# Refining a nanobody against 6-carboxy-5,6,7,8-tetrahydropterin synthase

A proline, its ring exposed on a loop beside a lysine-rich helix, marked the site that this nanobody was modelled to occupy. The target was 6-carboxy-5,6,7,8-tetrahydropterin synthase from Planctomycetota. Nothing was measured in a laboratory: every structure and every outcome was computed.

Target sequence: MAAMLLTREFSFEAAHHLTKLPSGPEPVHGHTWRLNVTLEGPVQPDGMVFDFVKLGDVVEKKVLKKLDHADLNRVVANPSAERVALWVWKQLEALPLLSAVQVWECEGCSVTYRGEREKERV

Starting nanobody: EVQLVESGGGLVQAGGSLRLSCVASGIDFDLSFAAWYRQPPGNERDWVATIFQEYIKYADSVKGRFTVSRDNAKNTLYLQMNSLEPEDTATYYCWDFDDVIWGQGTLVTVSS

The predicted pose of the binder on its target:
């Protein structure tokens, strides 16, 4: 059975600031965040791994409603890209095929979290 | 109109078992992304288990003790809870993704 990775891309506008830097807290600043959510699984008899529209609805309701146009510091403690990715994973943990969450804080700067996968130690 | 009705909760001693039911109307659980959540007193709702087609996934805290199943003819989702612990005390909710509506919940109290 062929397994495939299904990825849906999202973006949101949010402010944040890091609070635990060696130089002290940074100023609050806002920008566009990008988010990829990846599911992994076999192609089902209906020809899909998972419905893209349904995935979009889950992410909208569980993640984007809380983050978009928000101050991330009110949602995620010390919201680095890494902590945002972990938080997003937690919101989506009910998805049975969840394989990866990838977060861009800026163009060219991303973090990918693949869950508690010990085989990911490369 | 979508409606989810949970039942089967009650008071049970630690080590005991309960079977919860969630009857749905207005949606078809057969093709739905359906789940059980629970809300311990004074806490946020926590995910317990998911069923989607033949895929079943459990939270680590209940794995091996709880079993989710579905009866498509009755459009009913079940949660079999075995080896109950006081930490399992919560209001249990079924949830269907397509509707974003929670039922009223059913209270499970596990005494020591």
């Amino acid at each position: 059975m062929a397994a495939m990775l299904l990825t849906r891309e999202f973006s949101f506008e949010a402010a944040h600031h890091l609070t635990k830097l060696p130089s002290g807290p940074e100023p609050v600043h806002g920008h566009t965040w990008r988010l990829n959510v990846t599911l992994e699984g076999p192609v089902q008899p209906d020809g899909m791994v998972f419905d893209f529209v349904k995935l979009g609805d889950v992410v909208e309701k569980k993640v984007l409603k809380k983050l978009d146009h928000a101050d991330l510091n009110r949602v995620v403690a010390n919201p680095s890209a890494e902590r945002v990715a972990l938080w997003v994973w937690k919101q989506l943990e009910a998805l049975p095929l969840l394989s990866a969450v990838q977060v861009w804080e800026c163009e060219g700067c991303s973090v990918t979290y693949r869950g508690e996968r010990e085989k990911e130690r490369v | 109109e979508v409606q989810l009705v949970e039942s089967g909760g009650g008071l049970v001693q630690a080590g005991g078992s309960l079977r919860l039911s969630c009857v749905a109307s207005g949606i078809d659980f057969d093709l739905s992304f359906a789940a059980w959540y629970r809300q311990p007193p004074g806490n946020e709702r926590d995910w317990v288990a998911t069923i989607f087609q033949e895929y079943i996934k459990y939270a680590d805290s209940v794995k091996g003790r709880f079993t989710v199943s579905r009866d498509n003819a009755k459009n009913t989702l079940y949660l079999q809870m075995n080896s109950l612990e006081p930490e399992d005390t919560a209001t249990y909710y079924c949830w269907d993704f397509d509707d974003v509506i929670w039922g009223q919940g059913t209270l499970v109290t596990v005494s020591s």

Residues are numbered sequentially along each chain, not by an antibody convention, and belong to the nanobody unless identified as the target's. Each candidate was built on the working design, the best sequence up to that point, and compared with it.

## Candidate 1

Combining Phe52 to Leu, Glu54 to Asp, Tyr55 to Asp and Trp95 to Ser gave a large loss of predicted affinity. In CDR2, Phe52 had rested on the target's Pro96, and Tyr55 on its Pro42 and Leu97. Glu54 had no steady partner, and Trp95 in CDR3 only grazed the target's Lys62. No reliable complex emerged, but placing a charged aspartate against nonpolar side chains may have been costly. The starting sequence remained the working design.

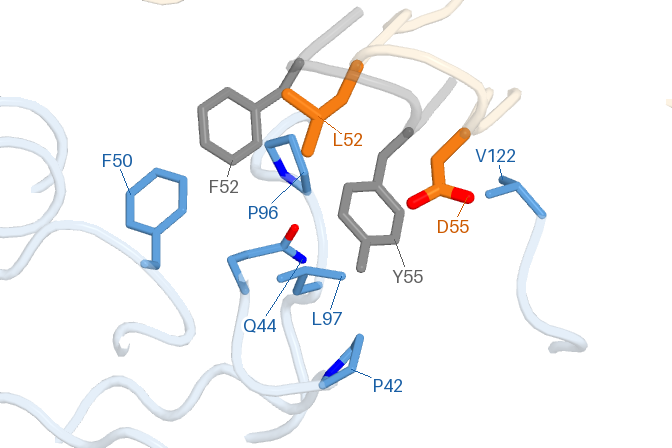
Phe52 to Leu and Tyr55 to Asp near the target's Pro42, Pro96 and Leu97, with old side chains gray, new ones orange and target residues blue. These views use one predicted model apiece and draw its polar contacts as dashes; the text goes by what most predictions agree on, which may be fewer bonds.

## Candidate 2

When introduced together, Thr50 to Pro and Lys57 to Ser were predicted to impair binding severely. Both original CDR2 residues had hydrogen-bonded to the backbone of the target's loop, Thr50 at Ala94 and Lys57 at Glu93. Proline has no hydroxyl and can distort a strand, while serine lacks lysine's reach. Either might explain why the binding mode became uncertain, and the pair was dropped.

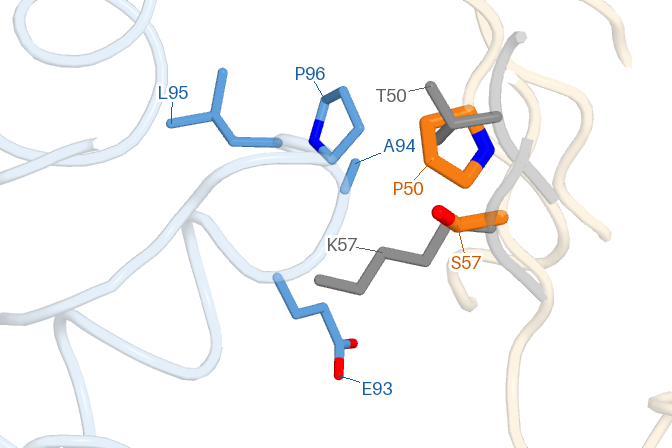
Lys57 to Ser and Thr50 to Pro, laid onto the earlier pose beside the target's Glu93, Ala94 and Pro96.

## Candidate 3

Relative to the working design, Phe33 to Tyr, Phe52 to Leu, Tyr55 to Asp and Lys57 to Ser greatly weakened the predicted association. Phe33, in CDR1, had nestled against the target's Phe50, Leu95 and Pro96, an oily setting that might accommodate a hydroxyl poorly. The other three substitutions had already appeared in losing candidates, so none could be singled out. This candidate also lacked a credible pose and was discarded.

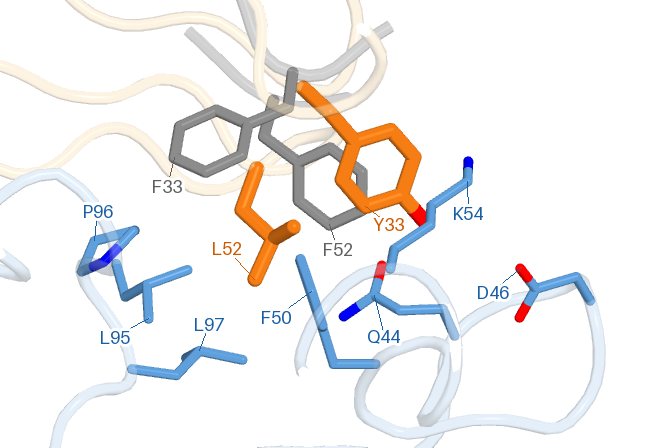
Phe33 to Tyr and Phe52 to Leu near the target's Phe50, Leu95 and Pro96.

## Candidate 4

The variant with Phe33 to Trp, Thr50 to Val, Phe52 to Tyr and Tyr55 to Leu had about the same predicted affinity. The larger Trp33 extended to the target's Lys54 and Val58, while Phe97 in CDR3 lost hold of those same residues. Tyr52 added packing on the target's Phe50 and a hydrogen bond to its Asp51 backbone, and Leu55 exchanged the target's Pro42 for Gln44. Val50 still touched the target's Pro96 but gave up threonine's hydrogen bond. Gains and losses apparently cancelled, and the working design stood.

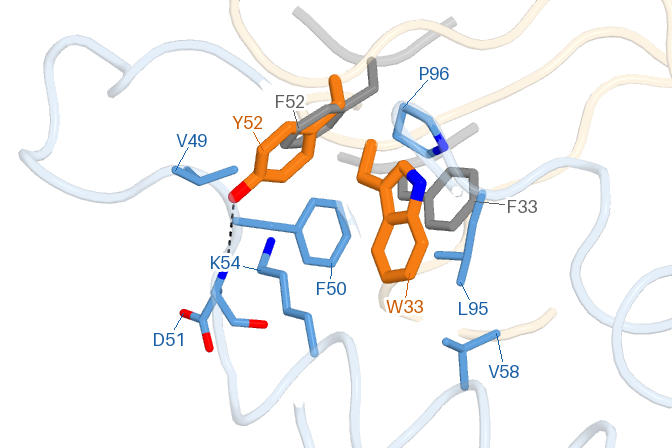
Phe33 to Trp and Phe52 to Tyr among the target's Phe50, Asp51, Lys54 and Val58.

## Candidate 5

Introducing Phe33 to Val, Phe52 to Ile and Gln53 to Asn sharply impaired predicted binding. Gln53 had merely brushed the target's Gln44, but both phenylalanines had covered its Pro96. Aromatic faces pair well with proline rings, and removing both at once may have left too little cover. The candidate could not be placed reliably and was set aside.

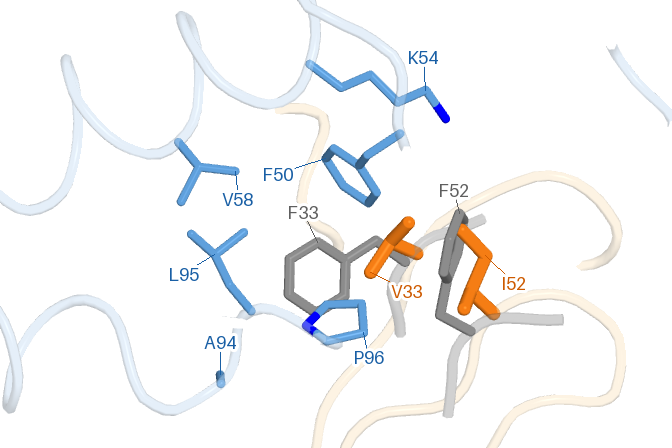
Phe33 to Val and Phe52 to Ile near the target's Phe50, Leu95 and Pro96.

## Candidate 6

Against the working design, Leu31 to Gly, Phe33 to Leu, Tyr55 to Phe and Asp98 to Gln left the predicted association essentially unaltered. Leu33 kept the target's Phe50 and Pro96 but not Leu95. Phe55 retained tyrosine's partners and added the target's Gln44, suggesting that the hydroxyl was dispensable. Gly31 made only a glancing contact, and Gln98 surrendered a salt bridge to the target's Lys54, which thus seemed inessential here. Nothing was carried forward.

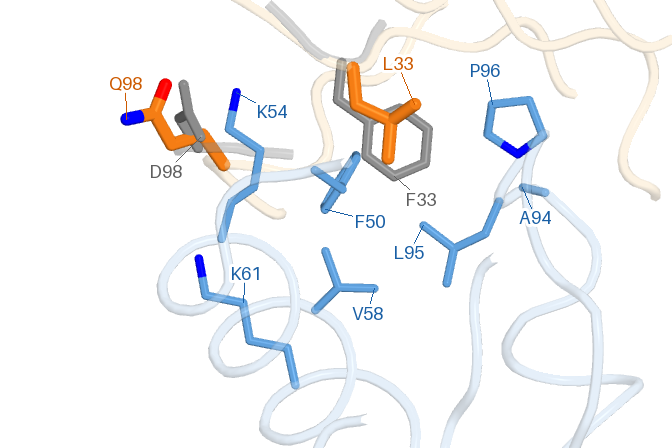
Phe33 to Leu and Asp98 to Gln near the target's Phe50, Lys54, Lys61 and Pro96.

## Candidate 7

Thr50 to Val, Phe52 to Leu, Glu54 to Asp and Phe97 to Leu produced a steep fall in predicted affinity. Phe97 had leaned on Lys54 and Val58 of the target's helix, so the set altered contacts with both helix and loop. Val50 had been tolerated in candidate 4, whereas Leu52 had appeared only in heavy losses. Without a trustworthy structure the cause stayed open, and the set was rejected.

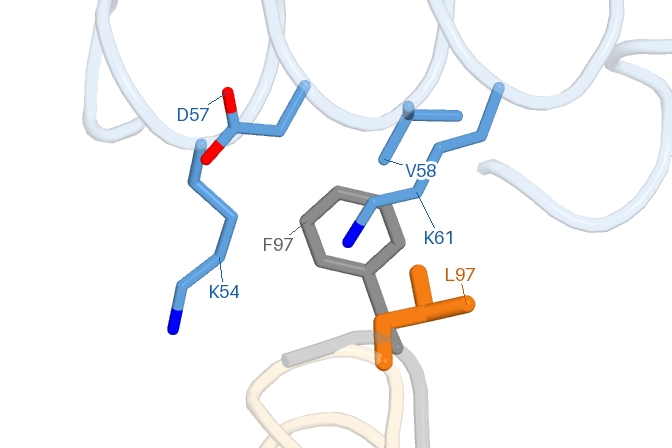
Phe97 to Leu, laid onto the earlier pose beside the target's Lys54, Val58 and Lys61.

## Candidate 8

In this nanobody, Phe52 to Ser, Tyr55 to Thr and Phe97 to Tyr were predicted to damage binding badly. Small polar side chains replaced the rings that had covered the target's Pro96, Pro42 and Leu97, probably sacrificing hydrophobic packing. Tyr97 also added a hydroxyl to the ring that had met the target's Val58. No convincing pose formed, and the working design was kept.

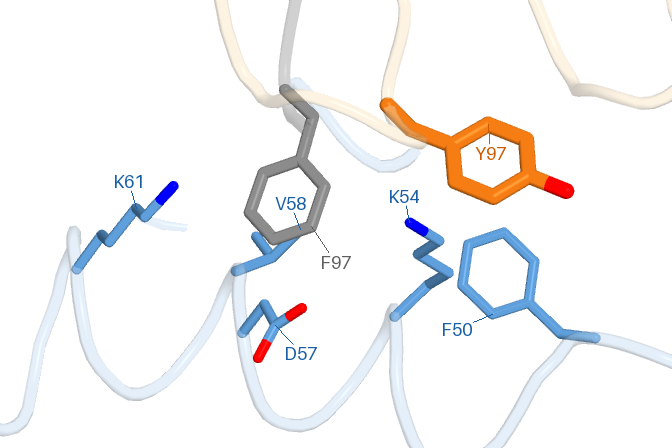
Phe97 to Tyr near the target's Lys54, Asp57 and Val58.

## Candidate 9

Compared with the working design, Leu31 to Arg, Thr50 to Ile, Tyr55 to Met and Phe97 to Tyr made the predicted association far weaker. Leu31 had no regular partner, but arginine brought positive charge to a nanobody facing several target lysines. Ile50 removed the hydroxyl that bonded to the target's Ala94 backbone, and Met55 replaced a flat ring with a flexible chain. These remained possible causes only, since the pose was unresolved. The candidate was dropped.

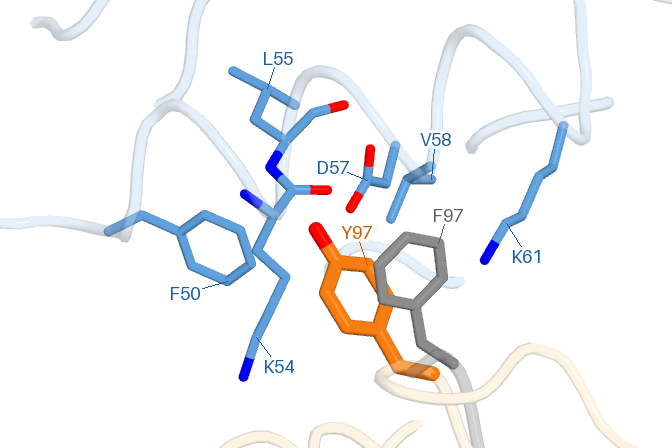
Phe97 to Tyr, laid onto the earlier pose near the target's Phe50, Lys54 and Val58.

## Candidate 10

The combination of Phe33 to Tyr, Phe97 to Asn and Val100 to Gln brought a large predicted loss of affinity. All three made packing residues more polar, including Val100 in CDR3, which had lain against the target's Lys61. Asparagine in particular seemed a poor match for the target's Val58. With no dependable complex to inspect, blame could not be divided, and none was retained.

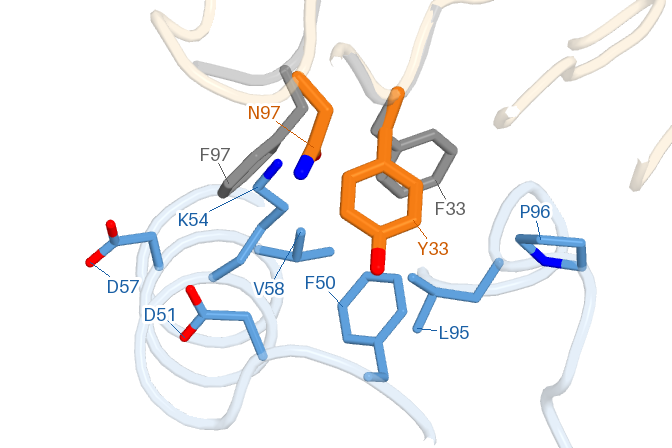
Phe33 to Tyr and Phe97 to Asn, laid onto the earlier pose near the target's Phe50, Val58 and Pro96.

## Candidate 11

When introduced into the nanobody, Leu31 to Asn, Gln53 to Tyr and Tyr55 to Leu improved predicted binding. Where glutamine had scarcely reached the target, Tyr53 lay against its Gln44 and Pro45 and hydrogen-bonded to its Asp46. Leu55 shifted from the target's Pro42 to Pro96 while keeping Leu97, and Asn31 made no steady contact. Tyrosine's mix of broad ring and hydrogen-bond donor plausibly helped, although it was not tested alone. This became the working design.

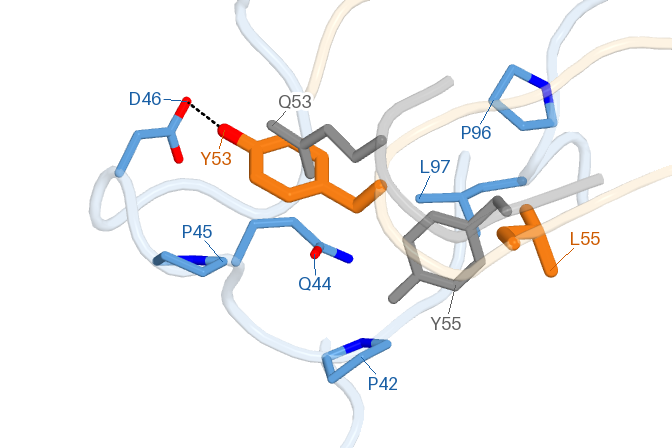
Tyr55 to Leu and Gln53 to Tyr near the target's Gln44, Pro45, Asp46, Pro96 and Leu97.

## Candidate 12

Relative to that design, Phe52 to Val, Ile56 to Thr, Phe97 to Leu and Val100 to Glu greatly strengthened the predicted association. Glu100 kept the packing on the target's Lys61 and added a salt bridge to its Lys65. Leu97 held the target's Val58 and gained both packing and a backbone hydrogen bond with its Lys61. The compact Val52 still covered the target's Phe50 and Pro96, while position 56 stayed out of contact.

Neighbours moved too: Phe33 traded the target's Phe50 for Val58, Tyr53 left its Gln44 and Pro45 and bonded to Asp51, and framework Tyr37 regained a hydrogen bond to its Lys62. The nanobody seemed to have settled more firmly against the helix. Because Leu97 had also featured in candidate 7, its value may have depended on context. All four substitutions entered the working design.

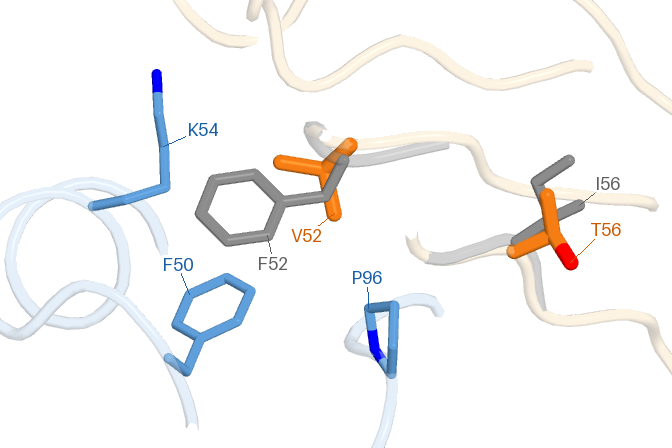
Phe52 to Val and Ile56 to Thr, with the old nanobody laid onto the new pose near the target's Phe50, Lys54 and Pro96.

## Candidate 13

The variant carrying Phe33 to Leu, Thr50 to Val, Tyr53 to Ile and Leu97 to Met showed a major drop in predicted affinity, with no well-defined pose. Phe33 had spanned the target's helix and loop, touching Val58, Ala94, Leu95 and Pro96, and leucine may have been too small for that role. Neither Val50 nor Ile53 could supply its predecessor's side-chain hydrogen bond, and Met97 was more flexible than the leucine against the helix. The working design stayed.

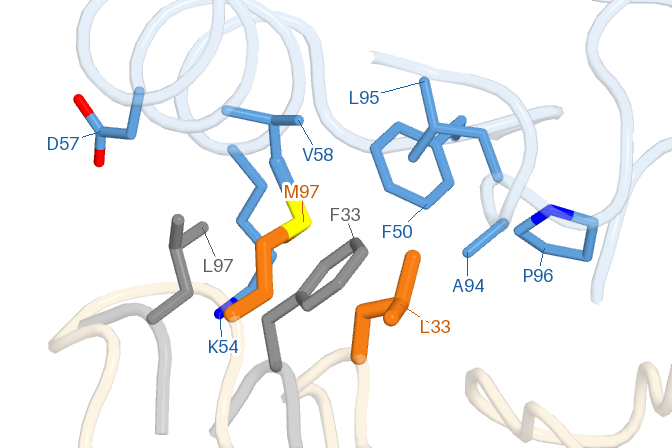
Leu97 to Met and Phe33 to Leu near the target's Val58, Leu95 and Pro96.

## Candidate 14

Introduced together, Phe33 to Leu, Asp98 to Thr and Glu100 to Ala were expected to impair binding heavily. Leu33 reached only the target's Phe50, and the salt bridges to its Lys54 and Lys65 both vanished. Candidate 6 had tolerated Leu33 and the loss of Asp98, so the newer arrangement perhaps relied more on these positions, or losing Glu100 tipped the balance. The set was discarded.

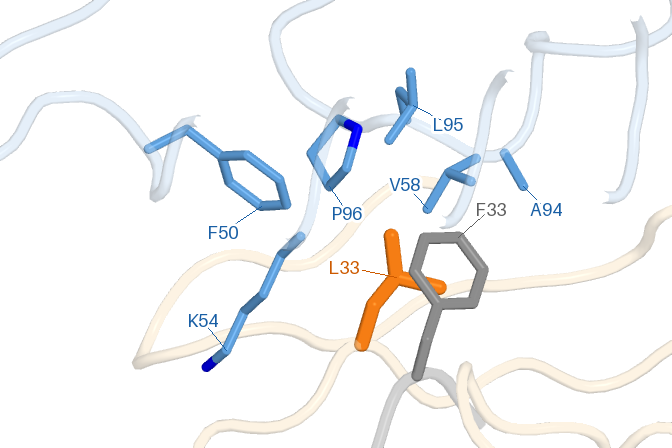
Phe33 to Leu near the target's Phe50, Val58 and Pro96.

## Candidate 15

Set against the working design, Phe33 to Tyr and Tyr53 to Thr weakened the predicted association drastically. Tyr33 retained the target's Val58 but lost the loop from Ala94 to Pro96, consistent with a hydroxyl fitting poorly there. Thr53, apparently too short, gave up tyrosine's contacts with the target's Phe50, Asp51 and Lys54. Neither was kept.

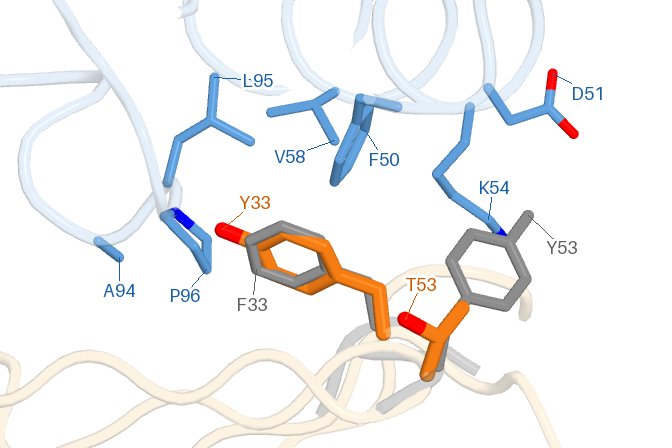
Phe33 to Tyr and Tyr53 to Thr near the target's Phe50, Asp51, Val58 and Pro96.

## Candidate 16

Phe33 to Met, Val52 to Ala, Leu55 to Ala and Glu100 to Asn caused a large loss of predicted affinity. Met33 missed the target's Val58 and Pro96, both alanines lost its Phe50, and neutral Asn100 could not pair with its Lys65. Thinner packing and the missing charge probably both contributed. The candidate was rejected.

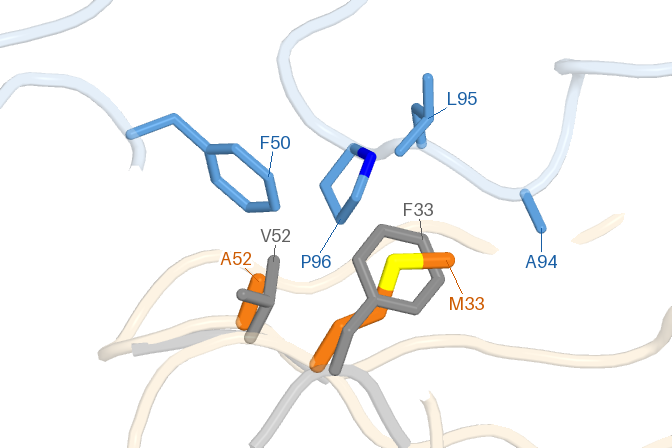
Phe33 to Met and Val52 to Ala, with the old nanobody laid onto the new pose near the target's Phe50, Leu95 and Pro96.

## Candidate 17

When added to the nanobody, Phe29 to Ile and Asp99 to His improved predicted binding. Neither position, in CDR1 and CDR3 respectively, touched the target steadily before or after, so direct contacts did not explain the result. Asn31 did gain a backbone hydrogen bond with the target's Lys54, hinting at an adjustment of loop shape. Both substitutions joined the working design.

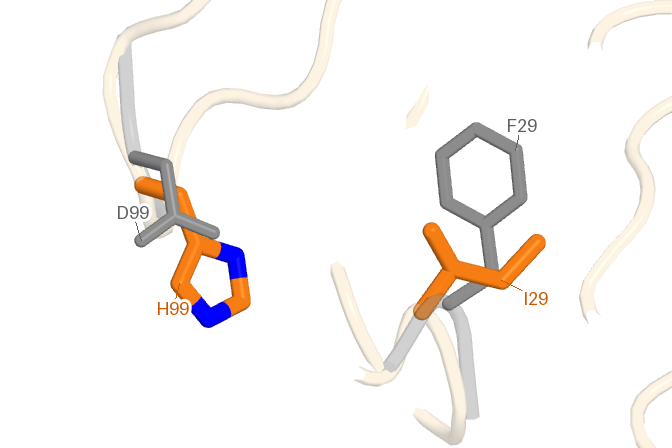
Phe29 to Ile and Asp99 to His, with no target residue close enough to be drawn.

## Candidate 18

Relative to the updated design, Tyr53 to Glu and Leu55 to Met weakened the predicted association. Met55 kept leucine's partners, the target's Phe50, Pro96 and Leu97. Glu53, however, lost tyrosine's packing and hydrogen bond and sat close to the target's Asp46 and Asp51. Repulsion between like charges, added to the lost ring, was the likelier cause. The pair was dropped.

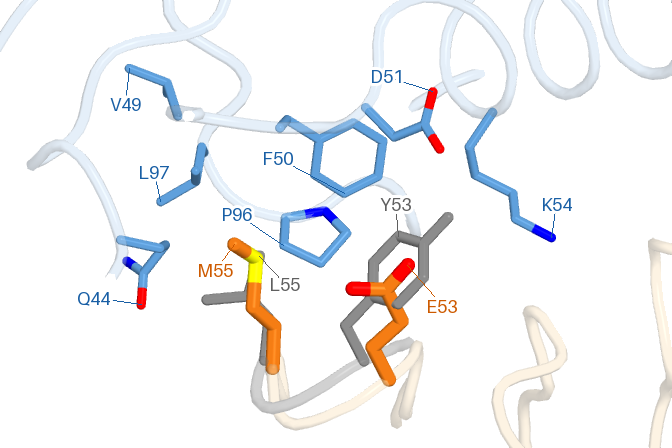
Leu55 to Met and Tyr53 to Glu near the target's Phe50, Asp51, Pro96 and Leu97.

## Candidate 19

The variant with Phe33 to Tyr and Val52 to Ala lost much of its predicted affinity and had no reliable pose. Both positions had pressed on the target's Pro96, and Val52 also on its Phe50 and Lys54. An added hydroxyl and a shortened side chain may each have loosened this nonpolar core. The working design was unchanged.

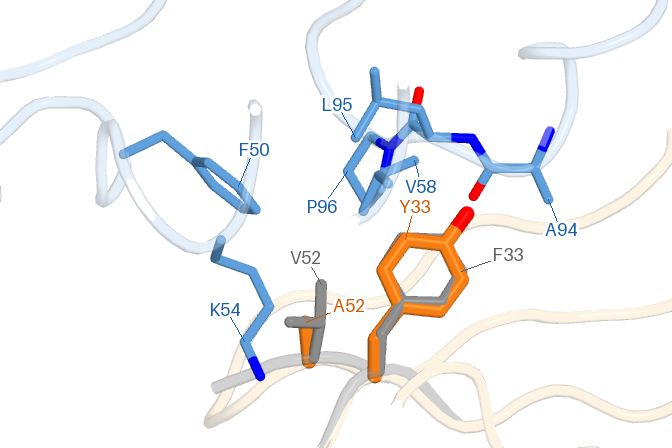
Phe33 to Tyr and Val52 to Ala, laid onto the earlier pose near the target's Phe50, Val58 and Pro96.

## What the predictions favored

The best design was candidate 17, which also carried the substitutions of candidates 11 and 12. Its interface was modelled with confidence, and its predicted binding was far better than at the start.

Final nanobody: EVQLVESGGGLVQAGGSLRLSCVASGIDIDNSFAAWYRQPPGNERDWVATIVYELTKYADSVKGRFTVSRDNAKNTLYLQMNSLEPEDTATYYCWDLDHEIWGQGTLVTVSS

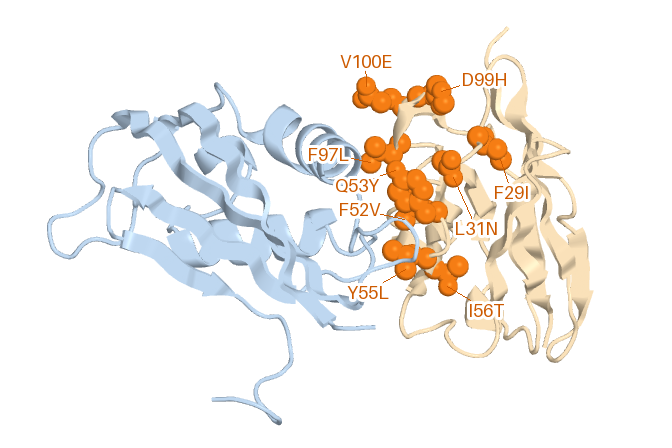
The final complex, with the target pale blue, the nanobody pale orange and side chains that differ from the start as orange spheres.

The predictions favored a nonpolar core around the target's Phe50, Val58 and Pro96: phenylalanine at nanobody position 33, valine at 52 and leucine at 55. Beside it, Tyr53 supplied a ring and a hydrogen bond to the target's Asp51. Thr50 and Lys57 held the backbone of the target's loop, supported by framework Trp47.

Along the target's helix, the favored pattern was Leu97 against its Val58 and Lys61, with acidic Asp98 and Glu100 meeting its Lys54 and Lys65. Tyr37 and Trp95 engaged the target's Lys62.

The predictions argued against tyrosine at 33, very small side chains at 52 or 55, polar groups at 97, and negative charge at 53, where the target was itself acidic. Since substitutions always came in groups, these preferences were inferred from combinations and may depend on the surrounding residues.